The target is a Dabb family protein from Alicyclobacillus, and the binder is a 122-residue nanobody, numbered sequentially along its chain.

Target sequence: MVEHVVLFKFGPHTTDEQMQECIEKAATLQDEIPGIVDFVAGRDFSGRNQGFQVGLTVRFKDREALDHYIPHPKHQEFVQYTLDIGRQDIIVLDFEI

Starting nanobody: EVQLVESGGGLVQPGGSLTLSCAASGSTSSIDYMAWYRQAPGKKRELVAGITRSGSPLYMDSVKGRFTISRDNAKNSVYLQMNSLRAEDTAVYYCAAIRISPYNDYDDTTYWGQGTLVTVSS

Structure prediction before any mutation:
């Protein structure tokens, strides 16, 4: 299995409501894209985030499922939504479990 | 830079078959994923089928069982075998190549061909 971890940095005009909608939209991807075993997303509560306020983890059955997820139209719609609400940066980490 | 050239479109009767081809040139070693999209008149461009570098295919439900995507990495080419064609398959078909950013999957680059028309009509 493969774990795909993404941390999002949003700009100063992005509202808490927009970040919550981001989390909810991300969660719908597990029903629309094949090969997702588990999906979790949430807001940072710790303050140690260095400006990265939202995180998600996606568990895939294998590397091929991740490779299909990245270009999938539903994933690309979500990527564009993050830009639309003010995404300034991300960190991505992929590892096997 | 990647350039994509599609071929194989044409007029075909319902129930017929066509094979679409797409040849990639330029910086092809950076291509991680290839796909076929289509756009019918008045509709949004939609994914039809995709294929990973290793040859793992993905199909949208509307074409599953009728279309087959394949890839020849030595020729930097992707193919779409379309069988049991229906009027609803009428569209301009676009080849796409995706280079996944080495840093994150939110900065990927998609290259597009100019398209090839498929018309399914009696």

The site combines a largely helical stretch of the target, from Glu64 to Val79, with strand residues including His4, Val6, Phe8, Ile90 and Val92. The nanobody's CDR1 and CDR2 sit around target His68, while CDR3 reaches the strands. All structures and outcomes here are computed predictions, and none has been measured.

## Mutant 1: p.Tyr33Phe

The binder receives p.Tyr33Phe in CDR1, and the predicted outcome is a decline in binding. Tyr33 lies against target Asp67, His68 and Pro71 and hydrogen-bonds to His68. Phenylalanine lacks the hydroxyl for that bond, a likely cause, though the mutant has no reliable pose. The starting design remains the parent, the best design so far.

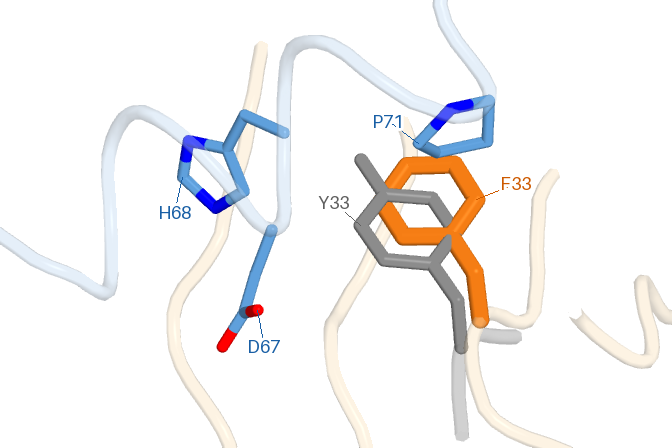
Binder p.Tyr33Phe, with the old side chain gray, the new one orange, and target Asp67, His68 and Pro71 blue. These views use one predicted model apiece and draw its polar contacts as dashes; the text counts only contacts that most of the models share.

## Mutant 2: p.Tyr33Leu

Here p.Tyr33Leu greatly lowers predicted binding. Its placement is uncertain, but leucine gives up both the hydroxyl and the flat ring, so it probably fits poorly against target His68 and Pro71.

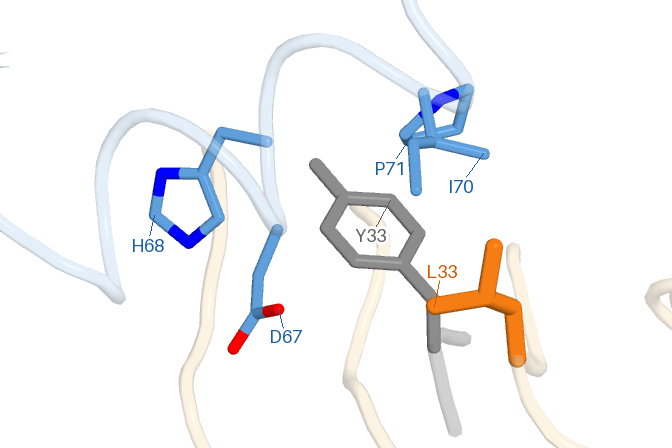
Binder p.Tyr33Leu beside target Asp67, His68, Ile70 and Pro71.

## Mutant 3: p.Ser54Arg

In CDR2, p.Ser54Arg is predicted to make the binder stickier toward the target. Serine hydrogen-bonds to target Glu64, whereas arginine only grazes it. Elsewhere, binder Thr52 gains contact with Glu64, and binder Tyr106 with target Phe78. A positive charge near the acidic glutamate may help, although so faint a contact does not establish that. This mutant becomes the parent.

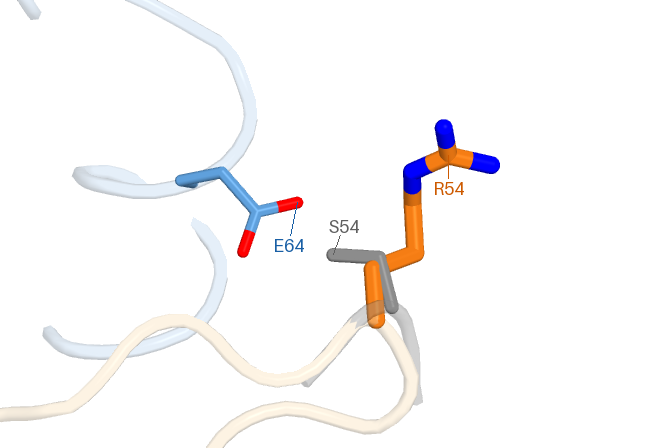
Binder p.Ser54Arg beside target Glu64.

## Mutant 4: p.Leu58Asn

Adding p.Leu58Asn should make binding much weaker. In the parent, Leu58 of CDR2 rests against target Pro34 and His68. Asparagine yields no dependable pose, and its polar amide is presumably a poor substitute for hydrocarbon against those rings.

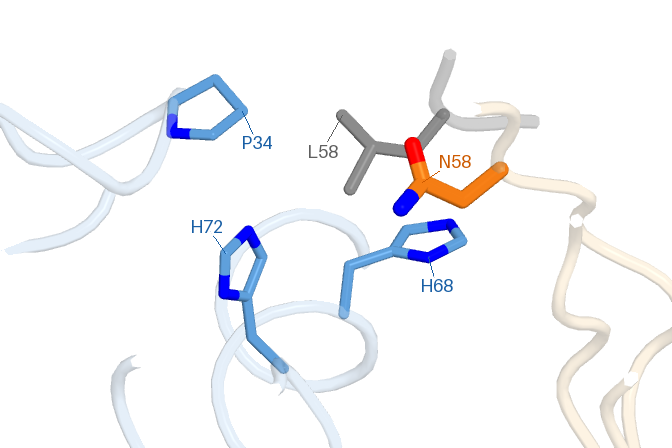
Binder p.Leu58Asn with target Pro34, His68 and His72.

## Mutant 5: p.Leu58Ile

By prediction, p.Leu58Ile probably impairs binding severely. Isoleucine matches leucine in size and greasiness, yet the complex becomes uncertain. Its branch sits nearer the backbone, suggesting that shape matters beside target Pro34 and His68.

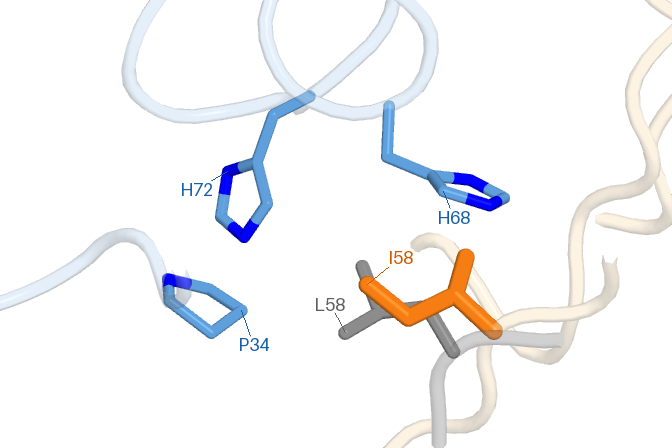
Binder p.Leu58Ile with target Pro34, His68 and His72.

## Mutant 6: p.Leu58Phe

With p.Leu58Phe, the modelled association seems to deteriorate sharply. No trustworthy pose shows where the ring goes, but it may be too bulky for the space leucine occupies against target Pro34 and His68.

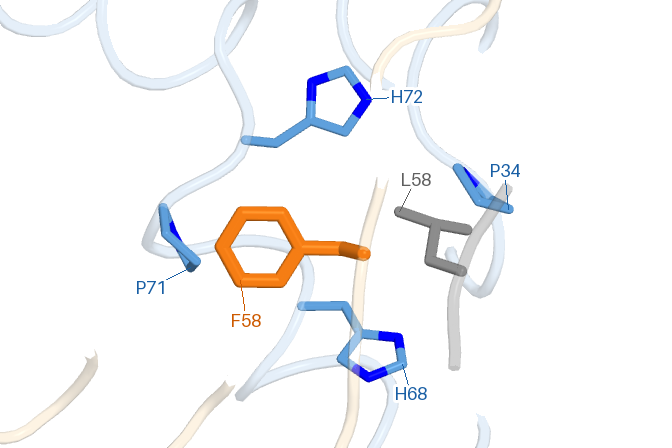
Binder p.Leu58Phe with target Pro34, His68, Pro71 and His72.

## Mutant 7: p.Leu58Pro

The mutation is p.Leu58Pro, and the computed outcome is a steep decline in binding. The mutant cannot be placed with confidence. Proline has less reach toward target Pro34 and His68 and may also distort the binder's backbone. The parent keeps Leu58.

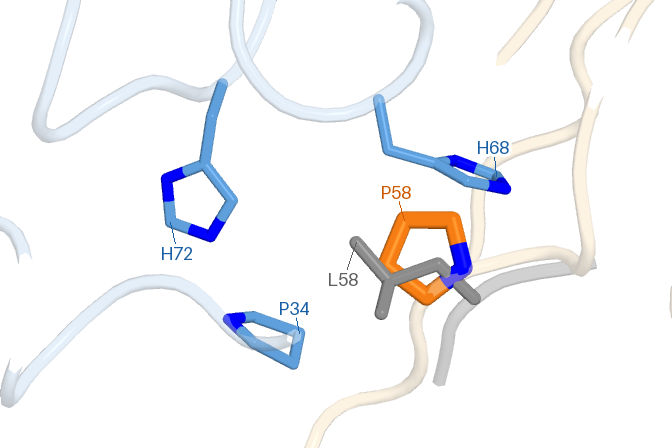
Binder p.Leu58Pro, laid onto the parent's pose, with target Pro34, His68 and His72.

## Mutant 8: p.Tyr33Phe

Here p.Tyr33Phe, on the parent carrying Arg54, greatly lowers predicted binding. The pose is again unresolved, and the arginine apparently cannot compensate for removing the hydroxyl that bonds to target His68.

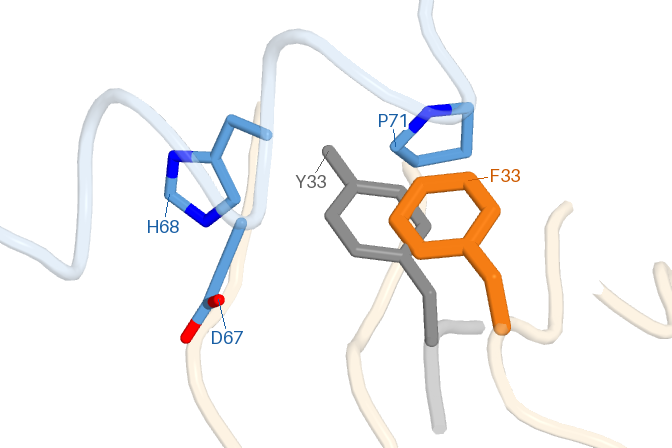
Binder p.Tyr33Phe near target Asp67, His68 and Pro71.

## Mutant 9: p.Tyr106Met

In CDR3, p.Tyr106Met leaves the binder about as sticky as the parent in the prediction. Tyrosine contacts target Val6, Phe8, Phe78, Val79, Arg87 and Ile90, while methionine meets Leu83 instead. Binder Asp105 trades its hydrogen bond to target His4 and contact with Ile70 for a salt bridge to Arg87, and binder Asn104 leaves target Val92. The new charge pair may offset the losses. The mutation is not kept.

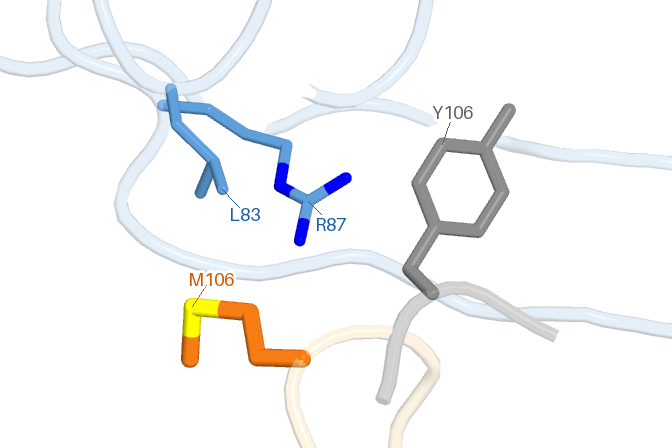
Binder p.Tyr106Met, with the parent laid onto the new pose, near target Leu83 and Arg87.

## Mutant 10: p.Asp105Pro

Adding p.Asp105Pro to CDR3 is expected to make binding tighter. Aspartate hydrogen-bonds to target His4 and His75 and touches Ile70; proline instead lies on the nonpolar Ile90 and Val92. Binder Tyr106 takes over the bonds to both histidines while losing target Phe78, and binder Asn104 loses Ile90 and Val92. Proline plausibly suits this greasy surface and holds the loop so that the tyrosine reaches its partners. This mutant becomes the parent.

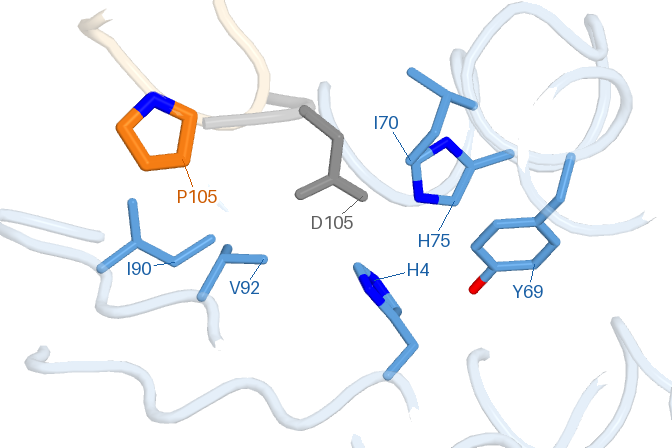
Binder p.Asp105Pro among target His4, Ile70, His75, Ile90 and Val92.

## Mutant 11: p.Ser56Glu

As modelled, p.Ser56Glu in CDR2 probably impairs binding severely. Ser56 sits against target Glu64 and makes both backbone and side-chain hydrogen bonds with target His68. Glutamate gives no reliable pose; it may crowd this spot and repel Glu64.

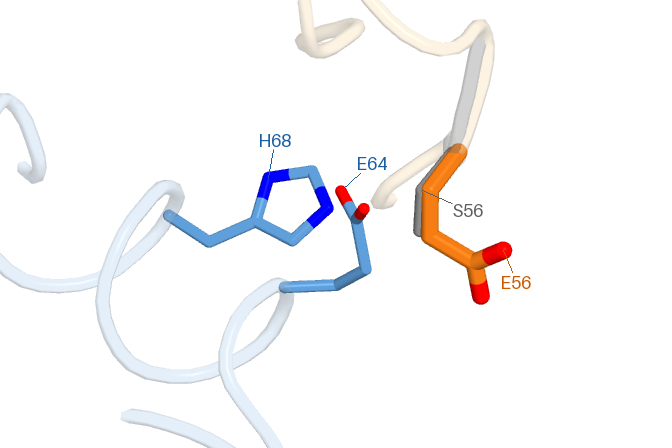
Binder p.Ser56Glu beside target Glu64 and His68.

## Mutant 12: p.Ser56Thr

With p.Ser56Thr, the predicted association seems to deteriorate. Threonine keeps the backbone bond to target His68 and the contact with Glu64, but its side chain now hydrogen-bonds to Glu64 instead of His68. Binder Pro105 also shifts from target Ile90 to Ile70. The His68 bond appears the more valuable one, and the parent keeps Ser56.

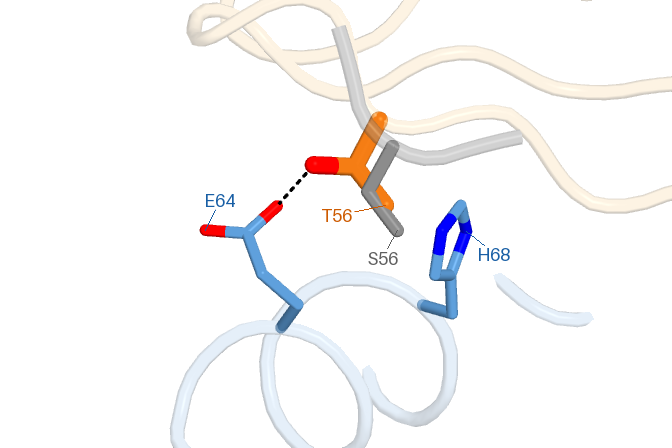
Binder p.Ser56Thr beside target Glu64 and His68.

## Mutant 13: p.Tyr33Phe

The parent carrying Arg54 and Pro105 receives p.Tyr33Phe, and the predicted outcome is a large decline in binding. No convincing pose emerges, which again suggests reliance on the tyrosine's bond to target His68.

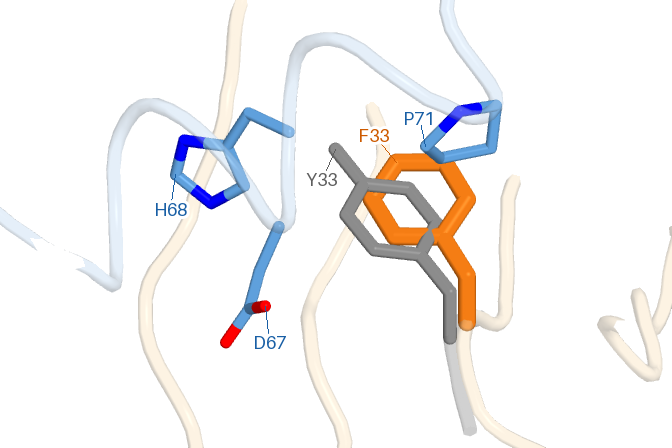
Binder p.Tyr33Phe with target Asp67, His68 and Pro71.

## Mutant 14: p.Ile51Leu

Here p.Ile51Leu in CDR2 sharply lowers computed binding. Ile51 only brushes target His68, and the mutant's placement is uncertain, so the contacts do not explain the result. Isoleucine may support the shape of the loop, and it stays in the parent.

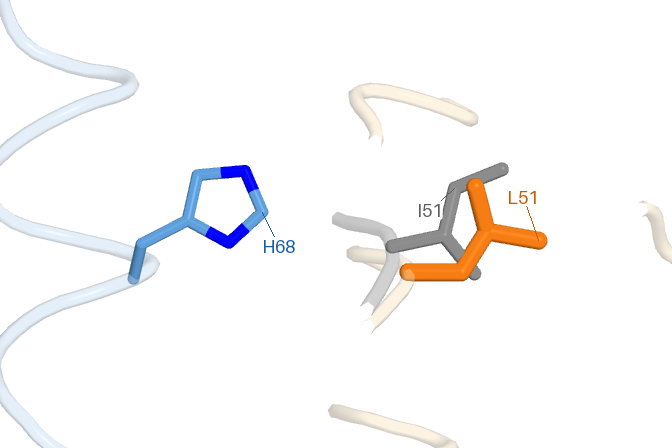
Binder p.Ile51Leu near target His68.

## Mutant 15: p.Pro105Ile

In the model, p.Pro105Ile renders the binder less sticky toward the target. Isoleucine keeps contact with target Val92 and exchanges Ile90 for Ile70. Binder Tyr106 gains target Arg87 but loses its hydrogen bonds to His4 and His75. Both residues at position 105 are nonpolar, so proline's advantage probably lies in its constrained backbone. Pro105 stays.

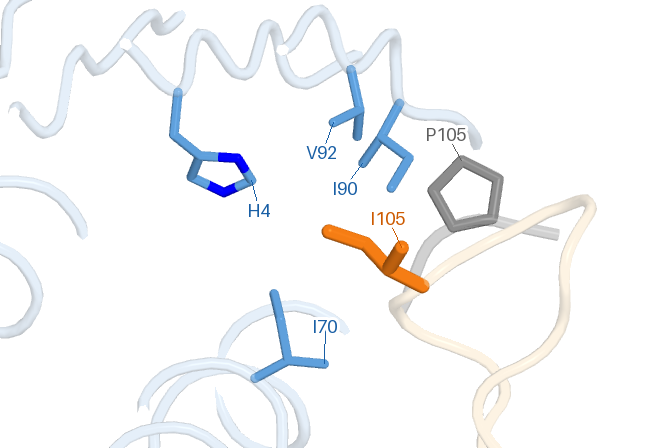
Binder p.Pro105Ile among target His4, Ile70, Ile90 and Val92.

## Mutant 16: p.Tyr106Phe

Adding p.Tyr106Phe is expected to make binding much weaker. The ring still meets target Val6, Phe8, Val79 and Ile90, and adds Arg87, but the bonds and contacts with His4 and His75 disappear. Binder Pro105 also loses target Ile90. The hydroxyl seems important in this parent, which keeps it. Methionine may have been tolerated earlier because binder Asp105 was still there to form a salt bridge.

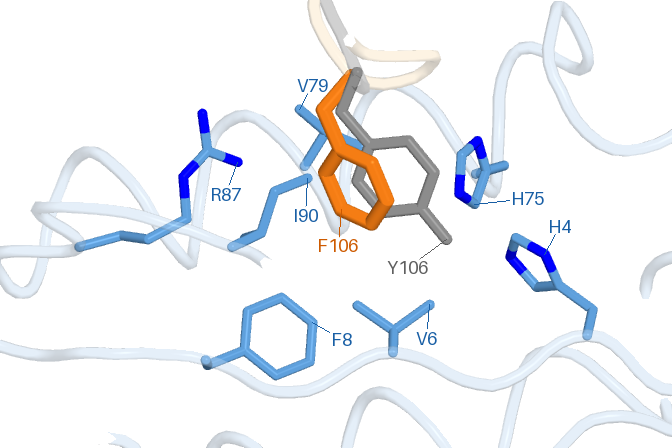
Binder p.Tyr106Phe among target His4, Val6, Phe8, His75, Val79, Arg87 and Ile90.

## Mutant 17: p.Asp108Leu

By prediction, p.Asp108Leu in CDR3 probably improves binding. Aspartate scarcely reaches target Ile70, whereas leucine settles against Ile70, Pro71 and Gln76. Binder Pro105 moves from target Ile90 to Ile70, and binder Tyr106 loses packing against target His4 but keeps the hydrogen bond. A hydrocarbon side chain likely covers this mostly nonpolar patch better than a carboxylate does. This mutant becomes the parent.

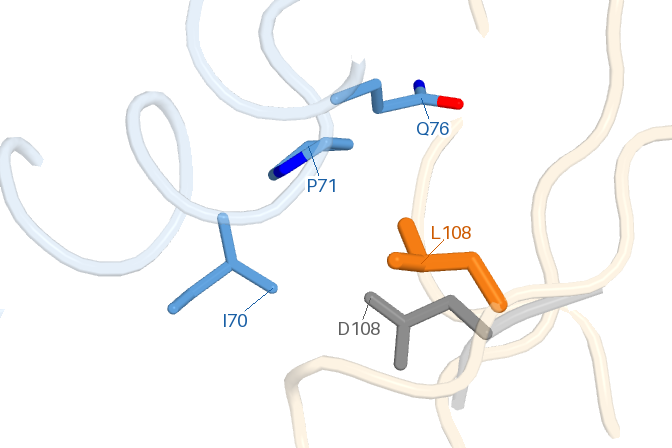
Binder p.Asp108Leu beside target Ile70, Pro71 and Gln76.

## Mutant 18: p.Tyr33Phe

With p.Tyr33Phe on the parent that now includes Leu108, the modelled association seems to deteriorate greatly. Phenylalanine keeps contact with target Pro71 but loses both the bond and the packing with His68. Binder Thr52 loses its contact with His68 and its bond to target Glu64, and binder Arg54 switches its salt bridge from Glu64 to target Asp67. New contacts from binder Ile100 to target Pro71 and binder Tyr106 to target Phe78 do not compensate. The hydroxyl may therefore help seat CDR2 as well, and Tyr33 stays.

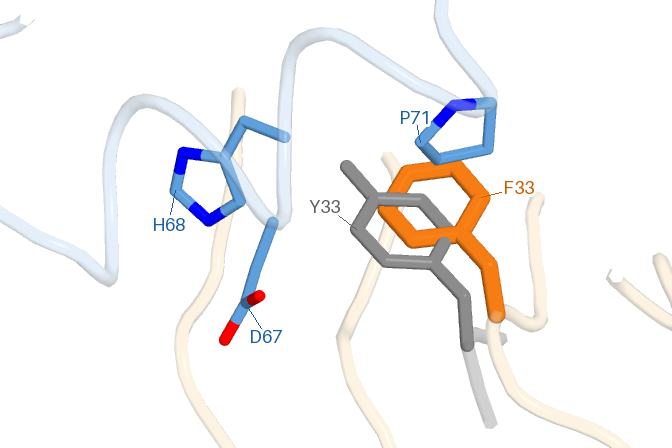
Binder p.Tyr33Phe beside target Asp67, His68 and Pro71.

## The design and its interface

The best design is mutant 17, which carries p.Ser54Arg + p.Asp105Pro + p.Asp108Leu. It ranks far above the start, and its interface is predicted with confidence.

Final nanobody: EVQLVESGGGLVQPGGSLTLSCAASGSTSSIDYMAWYRQAPGKKRELVAGITRRGSPLYMDSVKGRFTISRDNAKNSVYLQMNSLRAEDTAVYYCAAIRISPYNPYDLTTYWGQGTLVTVSS

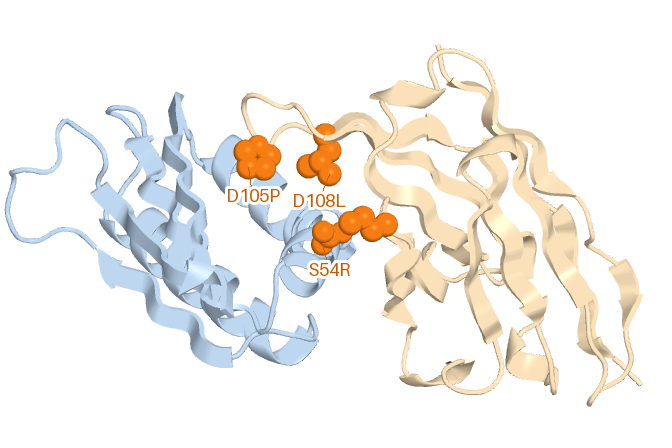
The whole final complex, with the target pale blue, the binder pale orange, and side chains that differ from the start as orange spheres.

Around target His68, the predictions favor a closely fitted set of binder residues: tyrosine at 33 for its ring and hydroxyl, a small hydrogen-bonding serine at 56, and leucine at 58, which also meets target Pro34. They favor keeping Ile51 and placing arginine at 54, which forms a salt bridge with target Glu64 in the final model.

In CDR3, they favor proline at 105 followed by tyrosine at 106, whose ring lies among nonpolar target residues while it hydrogen-bonds to His4 and His75. Leucine at 108 covers target Ile70 and Pro71, alongside binder Ile98 and Ile100. Those two isoleucines are untested, as are framework Tyr37 and Leu47 against target Pro73.

The predictions argue against removing the hydroxyl from binder Tyr33, or from Tyr106 once Pro105 is present, and against enlarging Ser56. Even swaps between leucine and isoleucine at 51 and 58 are heavily disfavored, so a similar side chain should not be assumed to fit.